# A minibinder against a Macro domain deacetylase

The target was O-acetyl-ADP-ribose deacetylase (Regulator of RNase III), a Macro domain protein from Thermoactinomycetaceae. Its site combined a helical surface, where arginines bordered a nonpolar patch, with a neighbouring hydrophobic strand.

Target sequence: MIQLRSGNITEQRVEALVNPINCHGMLEPGPALQFRKAFPANFVSYRRACRLRKIPLEEPYVVPLTPEEKDRPRYIFNLPIKRTGRRPAQPENIRKGLAALVRTCRDLGVHSIALPPLGMEPGGLDWDSIQKILTDAFAKSGLEVTLVHPAQES

Starting binder, 70 residues: MDDVADEVRALQEVLRALGITSDEQLDAVDIEVVDLDDDELAIVVKFPDRPPRVFRFRRRGRARARAARR

Predicted starting complex, target first:
């Protein structure tokens, strides 16, 4: 079941936050800026891993957190869904990344996640396409999924 | 996983110690993580206009396992 919310993804009270990245660790507009601002150590860590070529496409880079509040996330899943920042994420890479994400959640005992709309950059997927991909990926996963879109700025 | 947890903890401490809290401050420095040996890592912060700062940290996972084997 996917719940929709608007706002800042880094403020969600779930067990893990999903941060879409590229394999080169290049900072892109959108949710990545929210993650860098809220979790600068996460940004430095995954960018280093990308520079060392230790983050394969479609495989989550897991950053454990030590929250002081019980409802705050225990992990950030940095999910590379494109190789570079030059092109929109492709549906097949998103699907494979989400499948790996579901396995990661199972392995870590994570039951709730929040993610931004993946692949909705200019030239990318529309809302209906992304919702279908997410619904298919999380069907039968047992996860509580929150899809967070940014608050609209006119 | 344990190595990433140690790295992120070290990074958080360094960023706090240097007062790096904004995107502009983070963009102004280059931060490297260096594995010194099995028990230690270093965080190297490079500035454009002054000498680098080096911070050393003991790994919790590896340090406990190594101490238990001594």

Binder helix 1 ran from the target's Y61–P64 strand across V44, A41 and P40. Helix 2 met target R36, and strand 1 lay beside target V44 and R48. All structures and outcomes here were predicted, with no affinity measurements behind them. Each variant was made from the best design so far, the incumbent, and compared with it.

## Helix 2 and the contacts around target R48

R9Q/L26F came out ahead in the prediction and became the incumbent. Binder L26 had rested against target R36 alone, whereas F26 also reached P40, F43 and V44. Q9 only grazed target T66, and binder L11 lost contact with target S45. The ring's wider nonpolar coverage plausibly helped, although the two mutations were not separated.

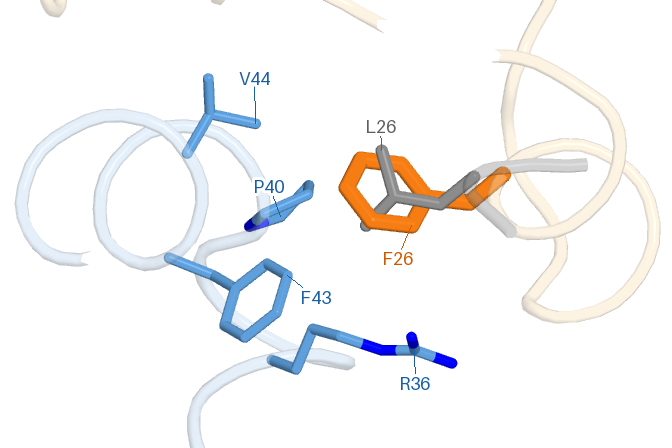
L26F, with the old side chain gray, the new one orange, and target R36, P40, F43 and V44 blue. The close-ups each come from a single predicted structure, whose polar contacts are dashed; the text goes by what most predictions agree on, which may be fewer bonds.

With V33Y, the modelled interaction got much weaker. V33 in strand 1 had lain against target R48 and made a backbone hydrogen bond to it. The variant could not be placed reliably, perhaps because tyrosine was too bulky for that close approach.

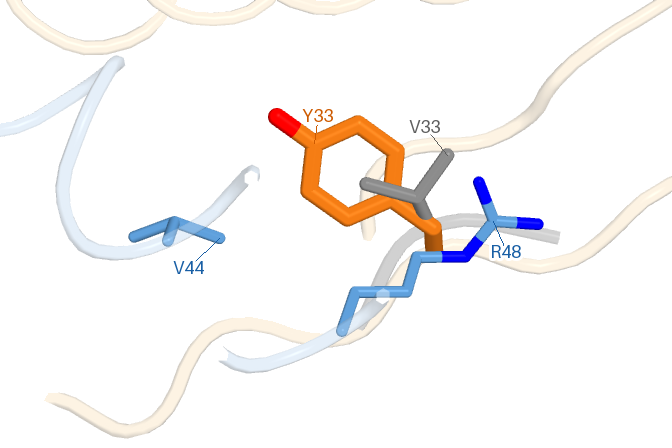
V33Y beside target V44 and R48.

E7R/D35N fell far behind in the prediction. Both binder acids had formed salt bridges with target R48, and E7 had also hydrogen-bonded to target S45. No dependable binding mode emerged. Removing two negative charges and adding a positive one near an arginine was probably unfavorable.

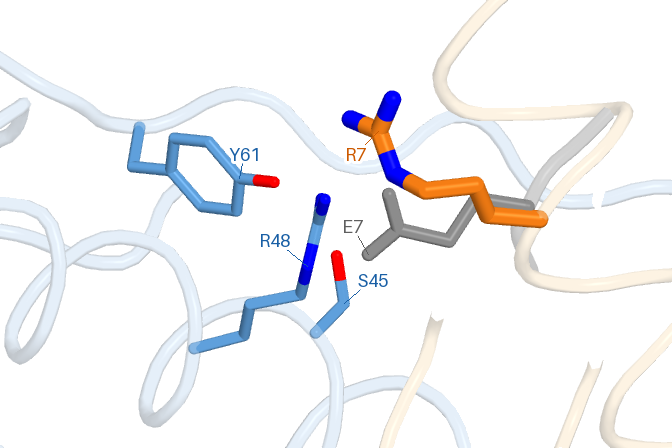
E7R, laid onto the earlier design's pose, with target S45, R48 and Y61.

## Helix 1 and strand 1 on the nonpolar surface

L15F/I31L weakened the modelled interaction. F15 in helix 1 kept the contact with target P40 and added A41, while position 31 traded a faint touch on target V44 for one on R47. Binder E7 lost its hydrogen bond to target S45, so the new shapes may have shifted the fit.

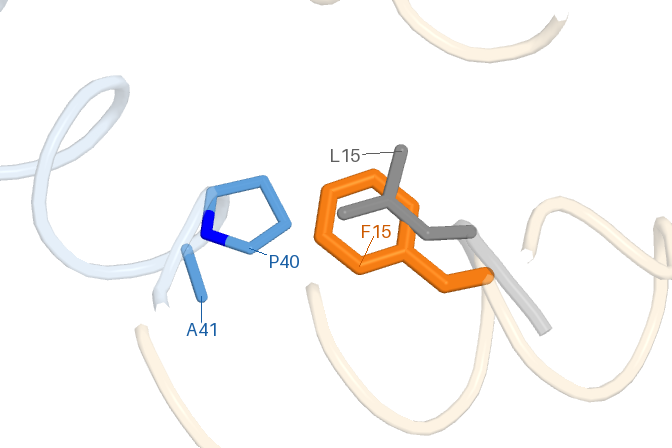
L15F next to target P40 and A41.

V4E came out far behind in the prediction. V4, early in helix 1, had nestled against target Y61, V63 and P64, and the variant's placement was uncertain. Burying a carboxylate there would likely cost hydration without supplying a charged partner.

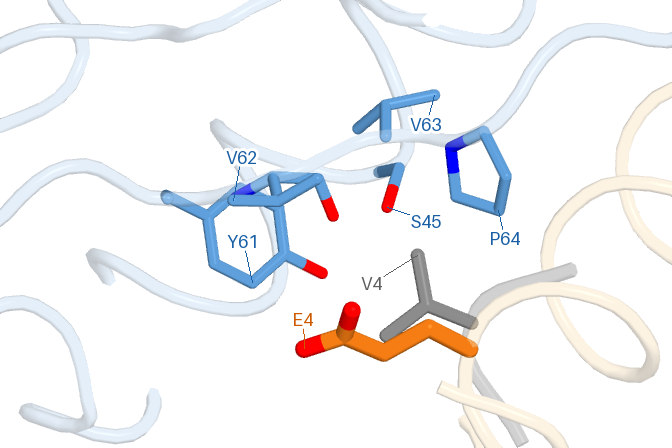
V4E with target S45 and Y61 through P64.

For Q12V/L15D, the modelled interaction was much weaker. Binder Q12 had only brushed target A41 and T66, while L15 had covered P40. The variant had no trustworthy pose. A charge facing proline's nonpolar ring seemed the likelier cause, though Q12V could have contributed.

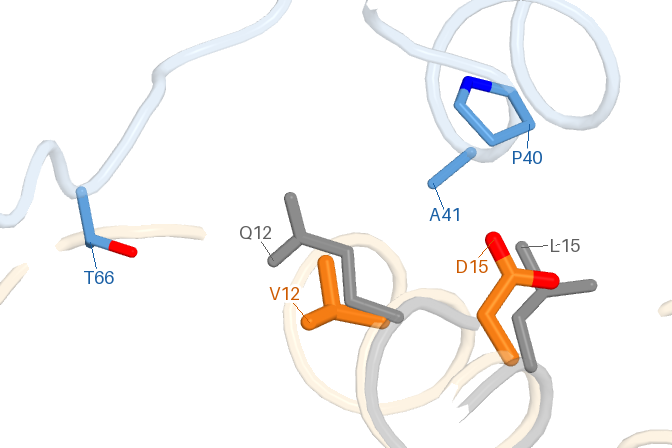
L15D and Q12V, overlaid on the earlier design's pose, with target P40, A41 and T66.

The prediction put I31V/D35N far behind. V31 actually sat more firmly against target V44 than isoleucine had, but N35 reduced the salt bridge with target R48 to a glancing contact. This suggested that the charge on strand 1 mattered.

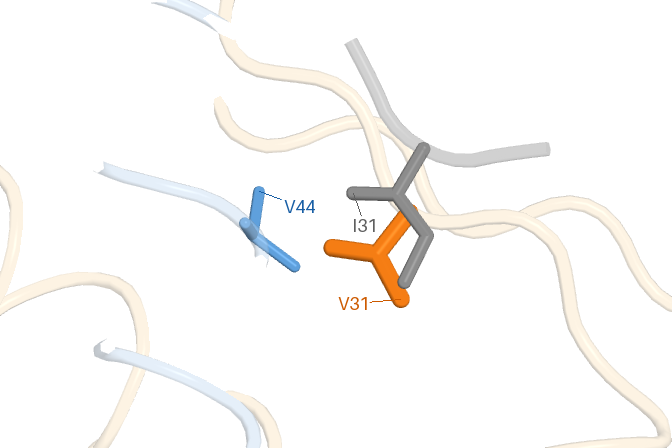
I31V beside target V44.

## Both binder helices along the site

L11F/D23E made the modelled interaction much weaker. Binder L11 had contacted target A41 and V44, while D23 in helix 2 had paired with R36 and leaned on K37. The complex could not be modelled with confidence. A ring might have crowded helix 1, but the longer acid's effect remained unknown.

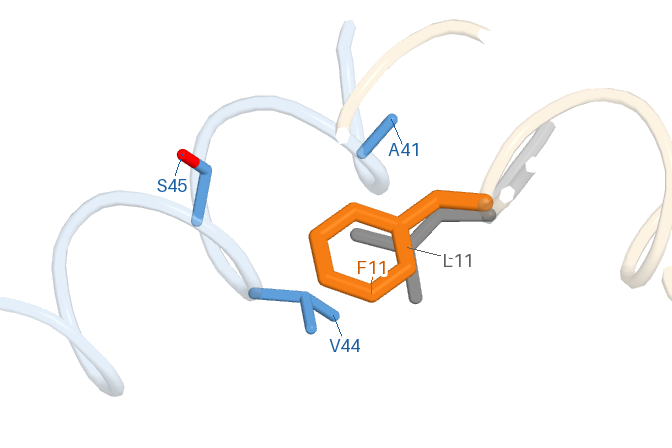
L11F among target A41, V44 and S45.

E7N/F26M came out about level in the prediction, and the incumbent stayed. N7 gave up the hydrogen bond to target S45 and the salt bridge to R48. M26 retained target R36, P40 and F43 but not V44, and binder D23 gained a backbone hydrogen bond to R36. Either the lost contacts were dispensable or other changes offset them.

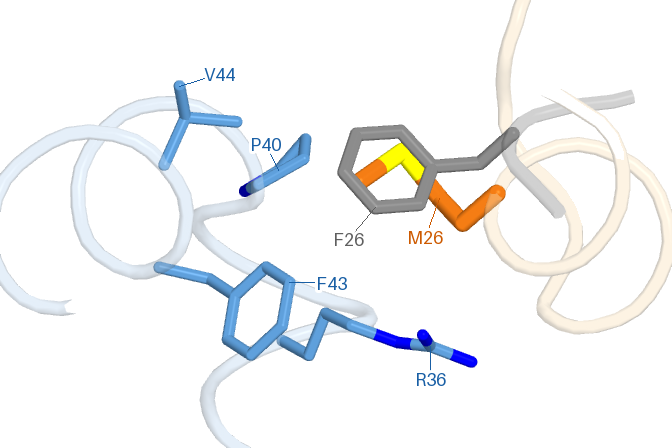
F26M with target R36, P40, F43 and V44.

V4I/F26L dropped far behind in the prediction. I4 met the same target residues as valine, but L26 reached only R36. Binder D35 lost its salt bridge to target R48, and new contacts from binder M1 to L108 and L11 to S45 evidently did not compensate. This supported a role for broad coverage at position 26, without clearing V4I.

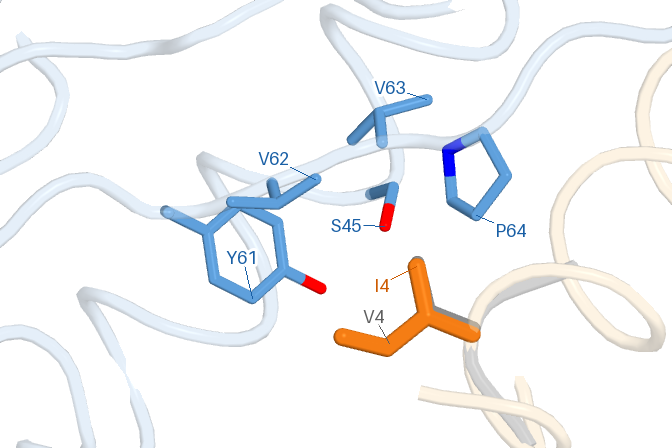
V4I alongside target S45 and Y61 through P64.

After A5I/L15E, the modelled interaction got much weaker. Binder A5 had sat against target P64 and L15 against P40, and the variant's position was unresolved. An acid again seemed a poor match for P40, although isoleucine might also have crowded P64.

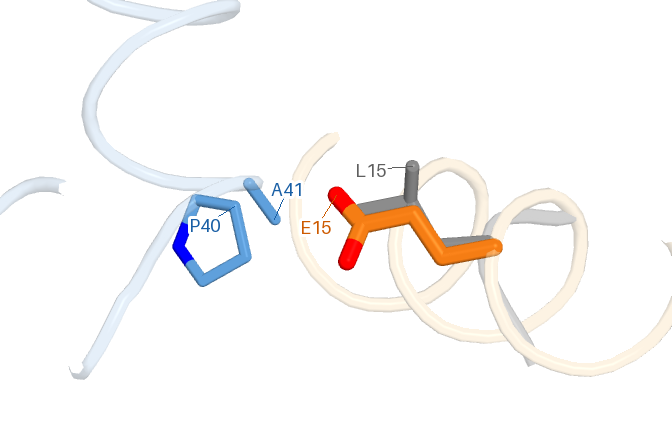
L15E, superimposed on the earlier design's pose, near target P40 and A41.

L11V strengthened the modelled interaction and was carried forward. V11 kept the contacts with target A41 and V44, and binder Q12 now settled against A41. As the only mutation, it accounted for the gain, possibly because a shorter side chain let helix 1 sit more snugly.

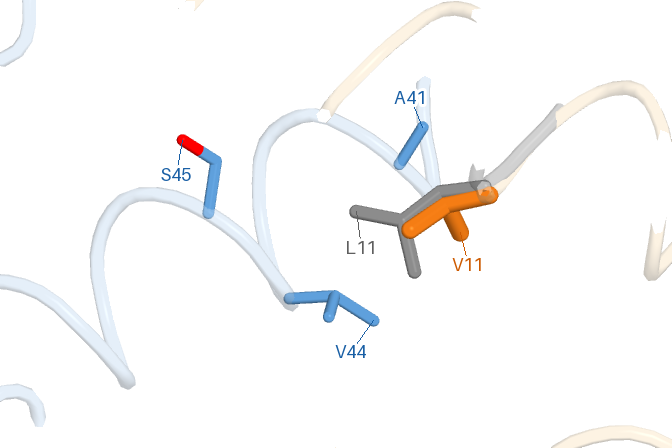
L11V facing target A41, V44 and S45.

## The rim and outer face of helix 1

M1L/D23S came out ahead in the prediction, and both mutations were kept. Binder M1 had only skimmed target P64 in the incumbent, whereas L1 lay against V62 and P64. D23, by then salt-bridged to target K37, became a serine that scarcely reached it. Better hydrophobic contact at the N-terminus may have outweighed the lost charge pair.

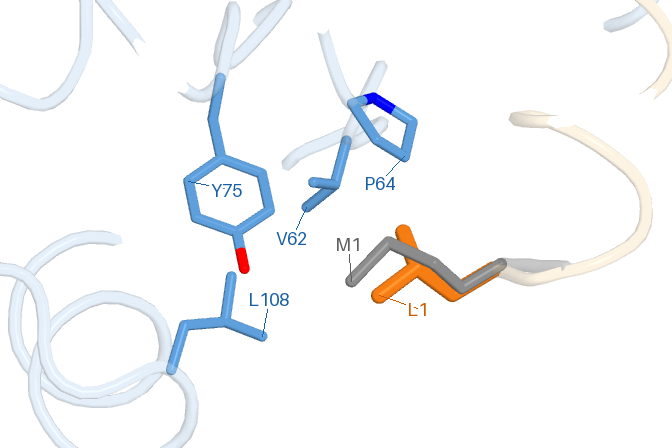
M1L with target V62, P64, Y75 and L108.

E13I/L18A left the modelled interaction much weaker. Neither helix 1 position touched the target consistently, before or after. Yet binder L1 lost target V62 and P64, and V4 lost Y61. The effect appeared indirect, and local contacts did not explain it.

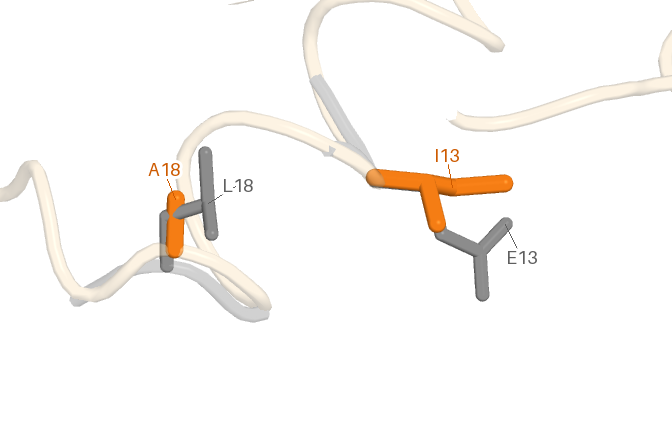
E13I and L18A, with no target residue close enough to draw.

## Around target V44

L18A/I31V left the modelled interaction essentially unchanged and was not adopted. Position 18 stayed clear of the target, and V31 preserved both the contact with target V44 and the incumbent's backbone hydrogen bond to R47. This tolerance pointed to E13I and D35N as the likelier causes of the earlier paired losses, though D35N had been tested on an older incumbent.

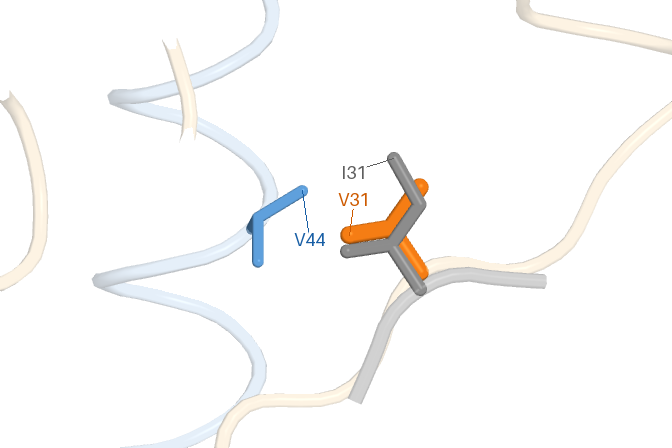
I31V next to target V44.

V11M came out far behind in the prediction. M11 still met target A41 and V44, but binder E7 lost its packing against S45, D30 its salt bridge to R47, and I31 its contact with V44. The longer side chain probably displaced its neighbours, consistent with valine's advantage over leucine.

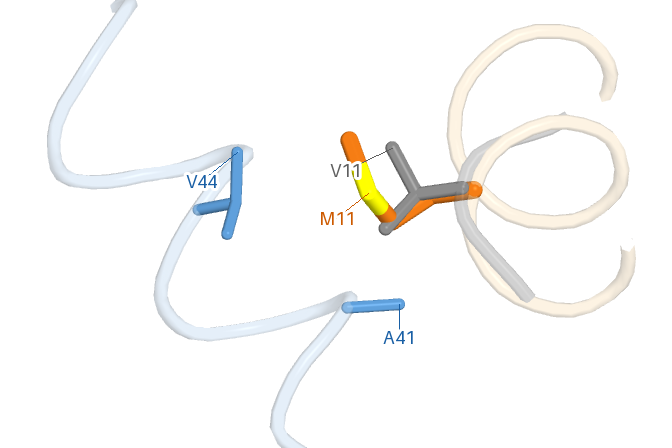
V11M beside target A41 and V44.

## The whole interface

The best design carried M1L/R9Q/L11V/D23S/L26F. It came out far ahead of the start in the prediction, with a confidently modelled interface.

Final sequence: LDDVADEVQAVQEVLRALGITSSEQFDAVDIEVVDLDDDELAIVVKFPDRPPRVFRFRRRGRARARAARR

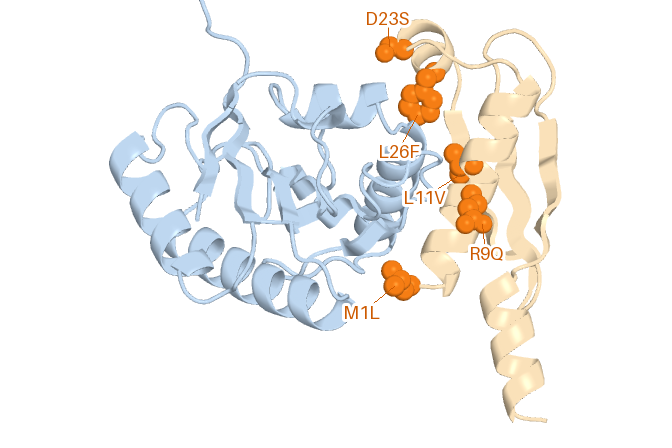
The final complex, with the target pale blue, the binder pale orange and side chains that differ from the start as orange spheres.

The predictions favored a nonpolar binder face with well-matched side-chain sizes. L1, V4, A5 and V8 covered the target strand, compact V11 fitted target A41 and V44, and L15 met P40. Position 26 was best served by a hydrophobic side chain reaching target P40 and F43: phenylalanine, or possibly methionine.

Along strand 1, the favored residues were isoleucine or valine at 31 and valine at 33, with backbone hydrogen bonds to target R47 and R48. Binder acids D27, D30 and D35 paired with target R36, R47 and R48, respectively, though only D35 was tested by mutation.

The predictions disfavored an acid at binder position 4, longer side chains at 11 and tyrosine at 33. Less directly, paired mutations argued against acids at 15, arginine at 7, isoleucine at 13 and loss of the charge at 35.